Scientist: What surface does this minibinder cover on its target, the CheW-like domain-containing protein from Bordetella?

Colleague: Largely nonpolar strands and loops, bordered by arginines. Every structure here, and every gain, loss or tie, is a computed estimate rather than a measurement.

Scientist: The target sequence is MASPGPRARTSGTRTRRLFLRFDIGTERYALAASDIVRILPLMPLKRLPAAPAWVAGILLYGGEPVPVVDLSALATAQAAAVQASTRLAVVAYRPTPGAAGRHLGLLLEHATETVHYDTEEFQSYGLDNRDAPYLGPVLADARGMVQCVRIADLLPASVRERLFQDAEQAGAAP

The starting binder is SADENDPDLDEAERRLLRSLRRIEDGMKAGDDPLVTIAFDYRNAPPSARRMIRQLLSLNGLSAEALEAYQ

The two are predicted to dock like this:
């Protein structure tokens, strides 16, 4: 019987990290606290008519407009339910390598609970997820399987370029 | 359960816990769901305030409720 708790990094390096748990339908996902700047309650968003349906709109964060991705719509084409447990996660996001850090919003269902997971227990599976590269490794907890989300791989290049045009123009400035 | 004062947590982990606690505390106190929006509204420049009013209207919320938090 293995006891990974005694091997937890008591010398200051930890493998147990805090995650925000959320759901898409009946499937369970997690987002590392290290990716999260702030959690906000659900609030009105400015819609972007020309954007893909899974772009929920724009959120004002500290007076700055931040694009918001509806992860339920992205993964299943079904918009996130409007409930008290539906939250907005503001995450750190770099549109291109070397660009200044920006913010991206995520609309998440049932996003009210944190859990510690041992990051060494996450396992890659062998399926190619080219159409959903934001889906990361998995682990099993007491309630079933949980899949980590990779923020860096969330947006296709064409959408990234449209949503963060000023980052593109700053890099190409005359 | 995680404690935002736990010395082993890093700042991102504390920030996550603090964010969730603030939302839960507001819900327990019966705060109007517009409280967070009203704070951003008061501090926003005029163009952003107009956009916030449009977003409220699209979601069936009243702009008059925002002014009550002045």
């Amino acid at each position: 019987m293995a006891s990974p708790g005694p091997r937890a990094r008591t010398s200051g390096t930890r493998t147990r990290r805090l995650f925000l748990r959320f759901d898409i339908g009946t499937e369970r996902y997690a987002l590392a606290a290290s990716d999260i700047v702030r959690i906000l309650p659900l609030m009105p968003l400015k819609r972007l008519p020309a954007a893909p349906a899974w772009v929920a709109g724009i959120l004002l964060y500290g007076g700055e407009p931040v694009p918001v991705v509806d992860l339920s719509a992205l993964a299943t084409a079904q918009a996130a339910a409007v409930q008290a447990s539906t939250r907005l996660a503001v995450v750190a996001y770099r549109p291109t390598p070397g660009a200044a850090g920006r913010h991206l919003g995520l609309l998440l269902e049932h996003a009210t609970e944190t859990v510690h997971y041992d990051t060494e227990e996450f396992q890659s599976y062998g399926l190619d997820n080219r159409d959903a590269p934001y889906l990361g490794p998995v682990l099993a907890d007491a309630r079933g399987m949980v899949q980590c989300v990779r923020i860096a791989d969330l947006l296709p290049a064409s959408v990234r370029e449209r949503l963060f045009q000023d980052a593109e123009q700053a890099g190409a400035a005359p | 359960s995680a404690d935002e004062n736990d010395p082993d947590l890093d700042e991102a982990e504390r920030r996550l816990l603090r964010s969730l606690r603030r939302i839960e505390d507001g819900m327990k106190a019966g705060d109007d769901p517009l409280v967070t929006i009203a704070f951003d509204y008061r501090n926003a420049p005029p163009s952003a305030r107009r956009m916030i009013r449009q977003l409220l209207s699209l979601n069936g919320l009243s702009a008059e409720a925002l002014e009550a938090y002045q």

How do they meet?

Colleague: The binder's first helix lays Leu16, Leu17, Leu20 and Ile23 across a patch including target Leu18, Leu20, Ile39 and Thr114. Its second helix rests against target Pro44, Lys46 and Leu60.

Scientist: How does E13D+L16M fare?

Colleague: It is inferior to the start by the score. In the first helix, Glu13 pairs with target Arg14 and hydrogen-bonds to target Leu18's backbone, while Leu16 nestles into the nonpolar patch. Shorter aspartate and flexible methionine may fit less well, but the variant has no reliable placement.

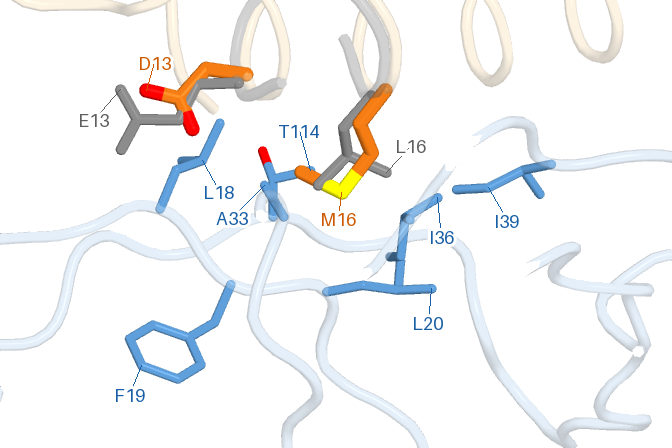
E13D+L16M near target Leu18, Ala33 and Ile39, with old side chains gray, new ones orange and target residues blue. In every panel, a dashed line is a polar contact in that particular model; the text goes by what most predictions agree on, which may be fewer bonds.

Scientist: And L9V+R15T+S19A?

Colleague: The calculation strongly disfavors it. Binder Leu9 only grazes the target, but first-helix Arg15 hydrogen-bonds to the backbone of target Ile36 and Val37, and Ser19 to that of Ile39. Threonine lacks arginine's reach and alanine lacks a hydroxyl, which might explain why no dependable complex emerges.

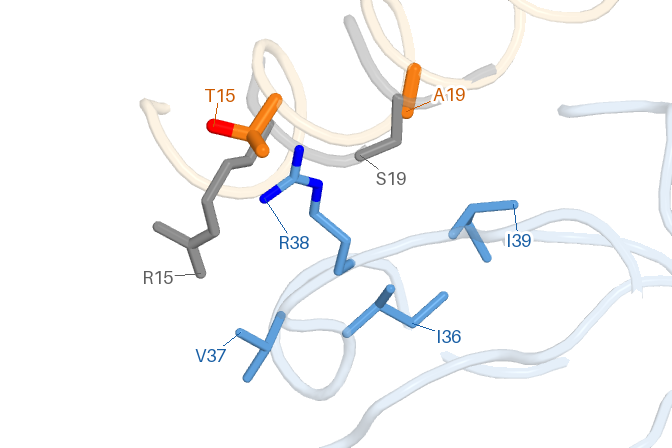
R15T+S19A beside target Ile36, Val37, Arg38 and Ile39.

Scientist: What about L20F+M51L?

Colleague: Far inferior by the score, with its position uncertain. Binder Leu20 sits against target Leu20 and Ile39, where a ring may be too bulky. Second-helix Met51 lies on target Lys46 and Leu60, and either swap could be responsible.

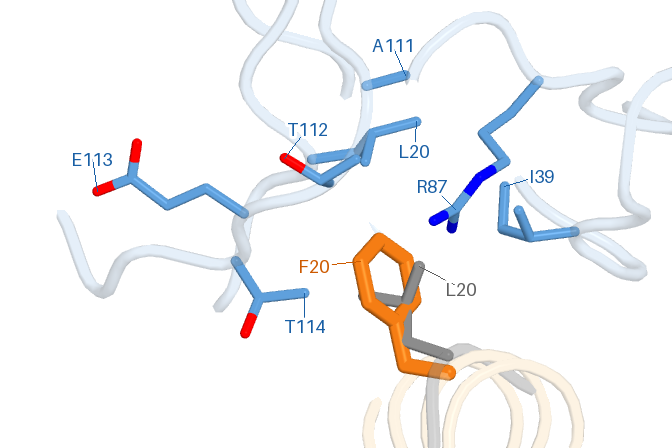
L20F near target Leu20, Ile39 and Thr114.

Scientist: E13L+R15S+A48V?

Colleague: Heavily disfavored by the calculation. It removes binder Glu13's charge and shortens Arg15, probably sacrificing polar anchors, while second-helix Ala48 only brushes target Leu60. The new contacts cannot be read with confidence.

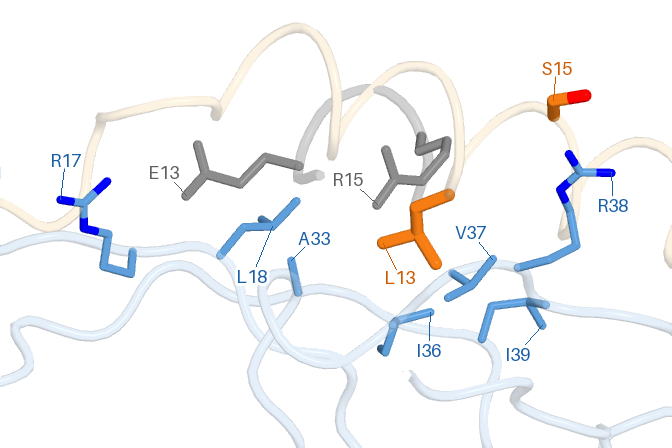
E13L+R15S laid onto the earlier design's pose, near target Leu18, Ile36 and Val37.

Scientist: What comes of S19Q+Q54R+Y69L?

Colleague: This design is superior by the score and becomes the current lead. Binder Gln19 keeps serine's hydrogen bond to target Ile39 and also leans on Arg38. In the second helix, Gln54 had no lasting contact, whereas Arg54 packs against target Leu163, bonds to its backbone and forms a salt bridge with Asp166. Position 69, in the third helix, makes no stable contact either way.

The binder also shifts, bringing its Ser47 and Met51 onto target Pro65 and taking its Leu16 off target Leu18. Arginine's reach and charge plausibly help, but no swap is isolated.

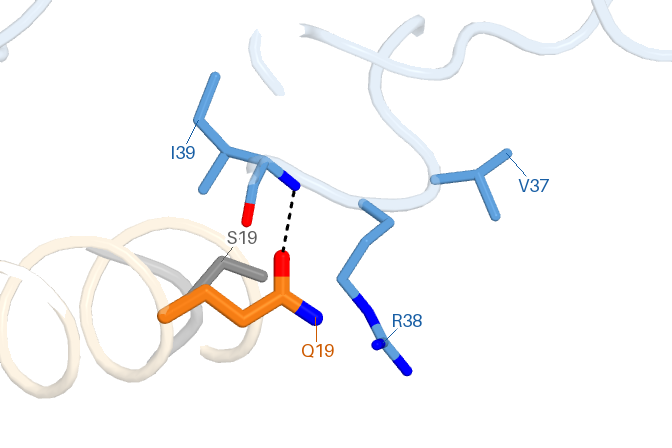
S19Q beside target Val37, Arg38 and Ile39.

Scientist: With those three carried forward, what does E13D+F39Q+P45S do?

Colleague: It is much inferior to the current lead by the score, and no trustworthy arrangement appears. Binder Glu13 is shortened again, possibly beyond reach of its partners. Two binder loop residues also turn polar: Pro45, which rests on target Leu60, and Phe39, which skims target Lys46.

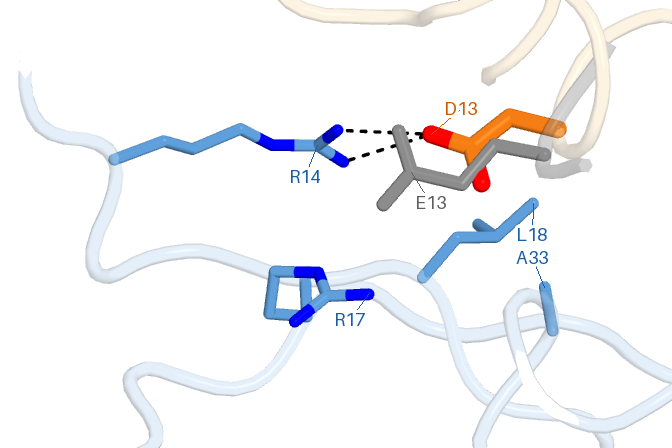
E13D near target Arg14, Arg17 and Leu18.

Scientist: And M51L+L55I?

Colleague: The calculation disfavors it. In the current lead, binder Met51 and Leu55 share target Pro67 and Leu163, with Met51 also reaching Ile58 and Pro65, and Leu55 reaching Leu48 and Val55. The variant sits differently: Leu51 just grazes target Leu60, and Ile55 has no lasting partner. Side-chain shape apparently matters here, beyond being hydrophobic.

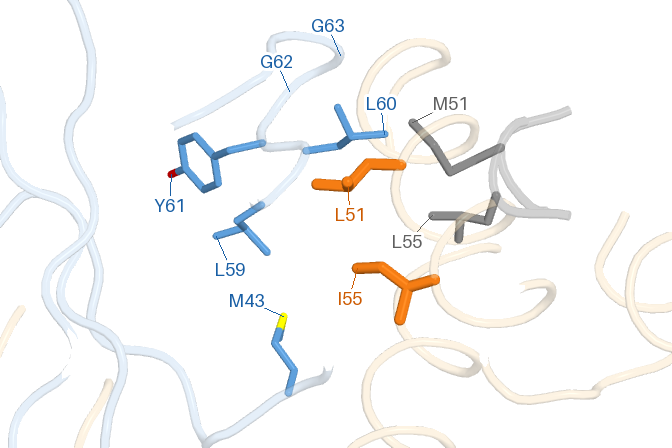
M51L+L55I with the old binder laid onto the new pose, near target Met43, Leu59 and Leu60.

Scientist: How about Q19W+I23Q+T36G?

Colleague: By the score it is far inferior, and its placement is unresolved. Binder Ile23 covers target Ile39, Leu40, Pro41 and Arg87, a mostly nonpolar spot that glutamine probably suits poorly. Tryptophan adds considerable bulk at 19, and glycine may loosen the binder's strand at 36.

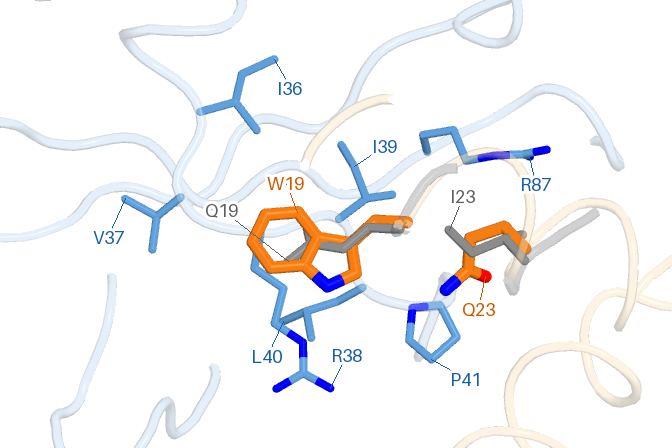
Q19W+I23Q near target Arg38, Ile39, Pro41 and Arg87.

Scientist: D10Y+I23F+P33Y?

Colleague: Strongly disfavored by the calculation, with no credible docked structure. Binder loop residue Asp10 gives up the charge that pairs with target Arg17, and phenylalanine may crowd Ile23's site. Binder Pro33 had no regular contact, though replacing it could alter its loop.

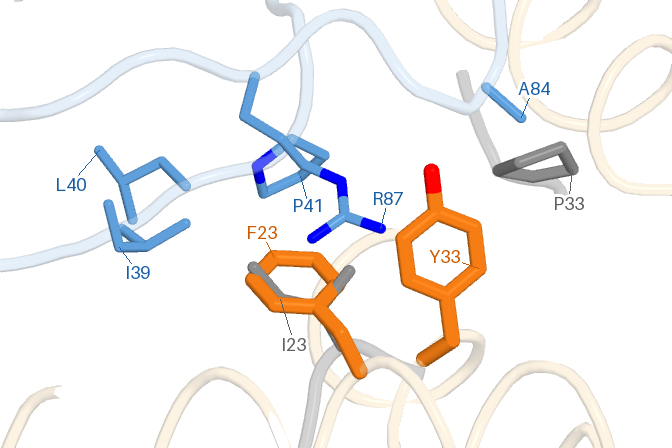
I23F+P33Y with target Ile39, Leu40, Pro41 and Arg87.

Scientist: What happens with Q19L+T36A+R54Q?

Colleague: It is inferior by the score, by a wide margin. Binder Gln19 loses its hydrogen-bonding amide, Arg54 loses the charge facing target Asp166, and Thr36, only lightly touching target Pro44, becomes a weaker strand former. With no firm position predicted, these effects cannot be separated.

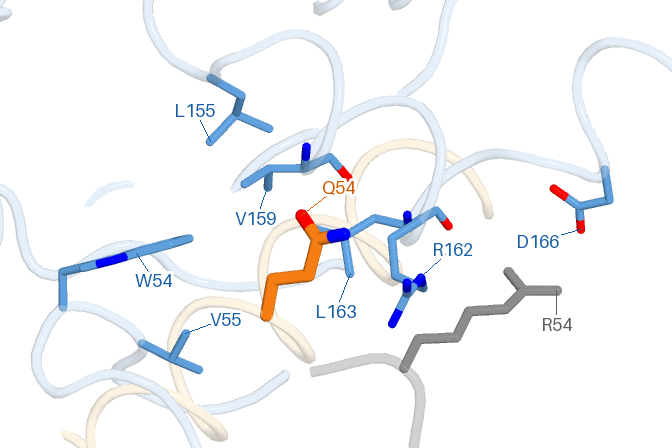
R54Q laid onto the earlier design's pose, near target Arg162, Leu163 and Asp166.

Scientist: And E13K+V35I?

Colleague: The calculation disfavors it sharply and settles on no clear complex. Lysine puts a positive charge where binder Glu13 pairs with target Arg14, so repulsion is plausible. Val35, in the binder's strand, only brushes target Met43. Every replacement of Glu13 fares poorly, though always alongside other swaps.

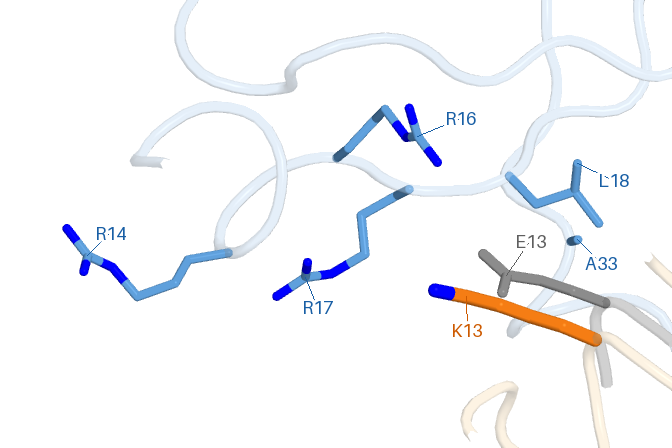
E13K near target Arg14, Arg16 and Arg17.

Scientist: What about L34D+A38I?

Colleague: It is strongly favored by the calculation and becomes the current lead. Neither binder loop position had a stable contact before. Now Asp34 forms a salt bridge with target Arg38, packs against Tyr61 and makes a backbone-to-backbone hydrogen bond with Gly62. Ile38 makes a similar bond with target Ile58 and covers Ile58, Leu59 and Leu60.

Nearby, binder Ala29, Asp32 and Ile37 gain target Met43, Leu40 and Leu59, respectively, while binder Pro45 leaves Leu60. The segment seems to pair with the target's strand, with an acid meeting an arginine and a branched side chain meeting nonpolar surface. The two swaps share the credit.

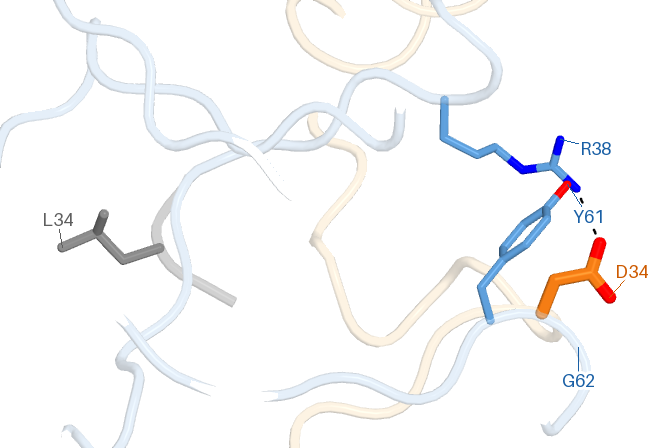
L34D with the old binder laid onto the new pose, beside target Arg38, Tyr61 and Gly62.

Scientist: Keeping both, how does D10P+Q19L+R54K compare?

Colleague: It is about level by the score, so the current lead stays. Binder Pro10 loses the salt bridge to target Arg17. Leu19 gives up the hydrogen bond to target Ile39 but packs against it and Arg38. Lys54 keeps arginine's contacts with target Leu163 and pairs with Asp166, a bridge the current lead lacks. Gains may offset losses, but leucine at 19 is evidently tolerable in this setting.

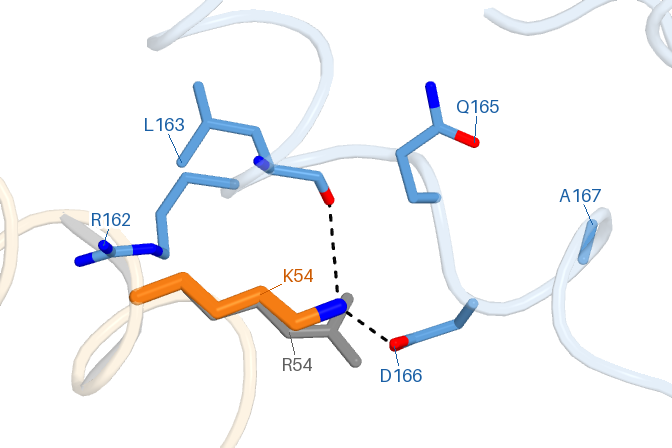
R54K near target Arg162, Leu163 and Asp166.

Scientist: A12S+A48V?

Colleague: The calculation neither favors nor disfavors it, and it is not kept. Position 12, in the binder's first helix, skims target Ala33 and Ser34 either way. Val48 packs against target Ile58 and Leu60, which alanine only grazed, yet that extra contact brings no evident benefit.

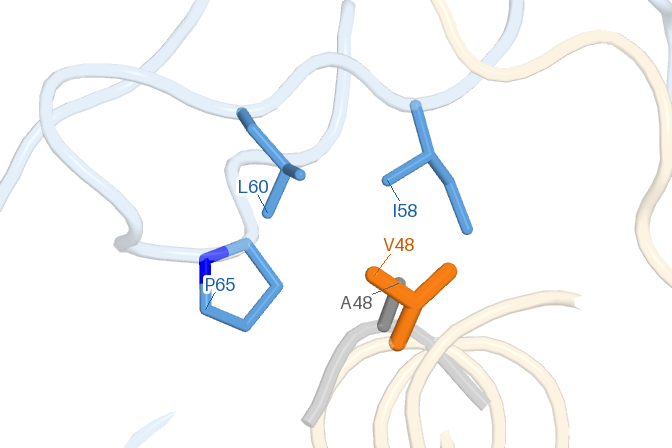
A48V beside target Ile58, Leu60 and Pro65.

Scientist: And A12S+D25N?

Colleague: Essentially tied by the score, leaving the current lead in place. Binder Ser12 again brushes target Ala33 and Ser34, and first-helix position 25 has no lasting contact as either residue. A few contacts appear elsewhere, including binder Arg54's bridge to target Asp166, but the swaps don't directly explain them.

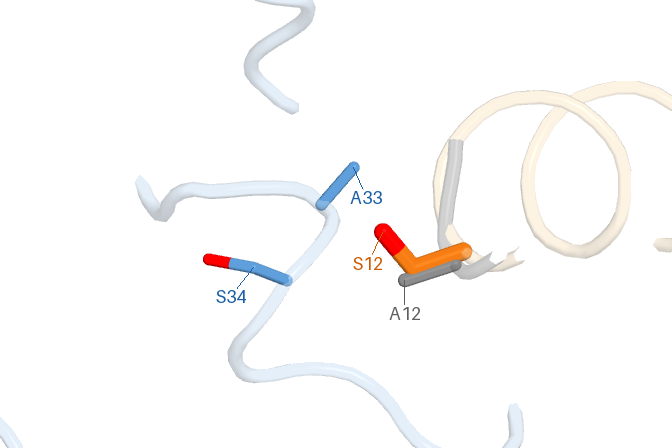
A12S beside target Ala33 and Ser34.

Scientist: Which design is best overall?

Colleague: The one carrying S19Q+L34D+A38I+Q54R+Y69L. It is far superior to the start by the score, with a confidently predicted interface. Its sequence is SADENDPDLDEAERRLLRQLRRIEDGMKAGDDPDVTIIFDYRNAPPSARRMIRRLLSLNGLSAEALEALQ

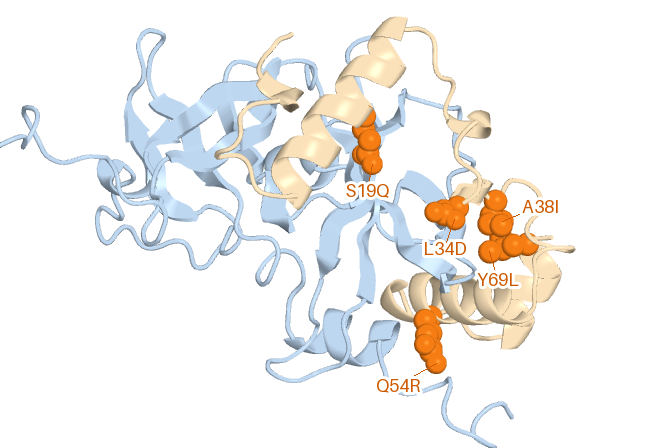
The final complex, with the target pale blue, the binder pale orange and side chains that differ from the start as orange spheres.

Scientist: So what does this target want from a binder?

Colleague: The predictions favor three contact regions. The binder's first helix supplies aliphatic Leu16, Leu17, Leu20 and Ile23 for the patch around target Ile39 and Thr114, with Glu13 and Arg15 bonding to target backbone. The middle segment pairs binder 34, 36 and 38 with the backbone of target Gly62, Leu60 and Ile58, using an acid at 34 for target Arg38 and a branched hydrophobic residue at 38. The second helix sets Met51 and Leu55 against target Pro67 and Leu163, with a long, positive side chain at 54 near target Asp166.

Binder positions 10, 12, 19, 25 and 48 show some latitude. The predictions argue against replacing Glu13, shortening Arg15, putting rings at 20 or 23, making 23 polar, trimming Thr36 or reshaping the Met51 and Leu55 pair, though each warning rests on designs that combine several swaps.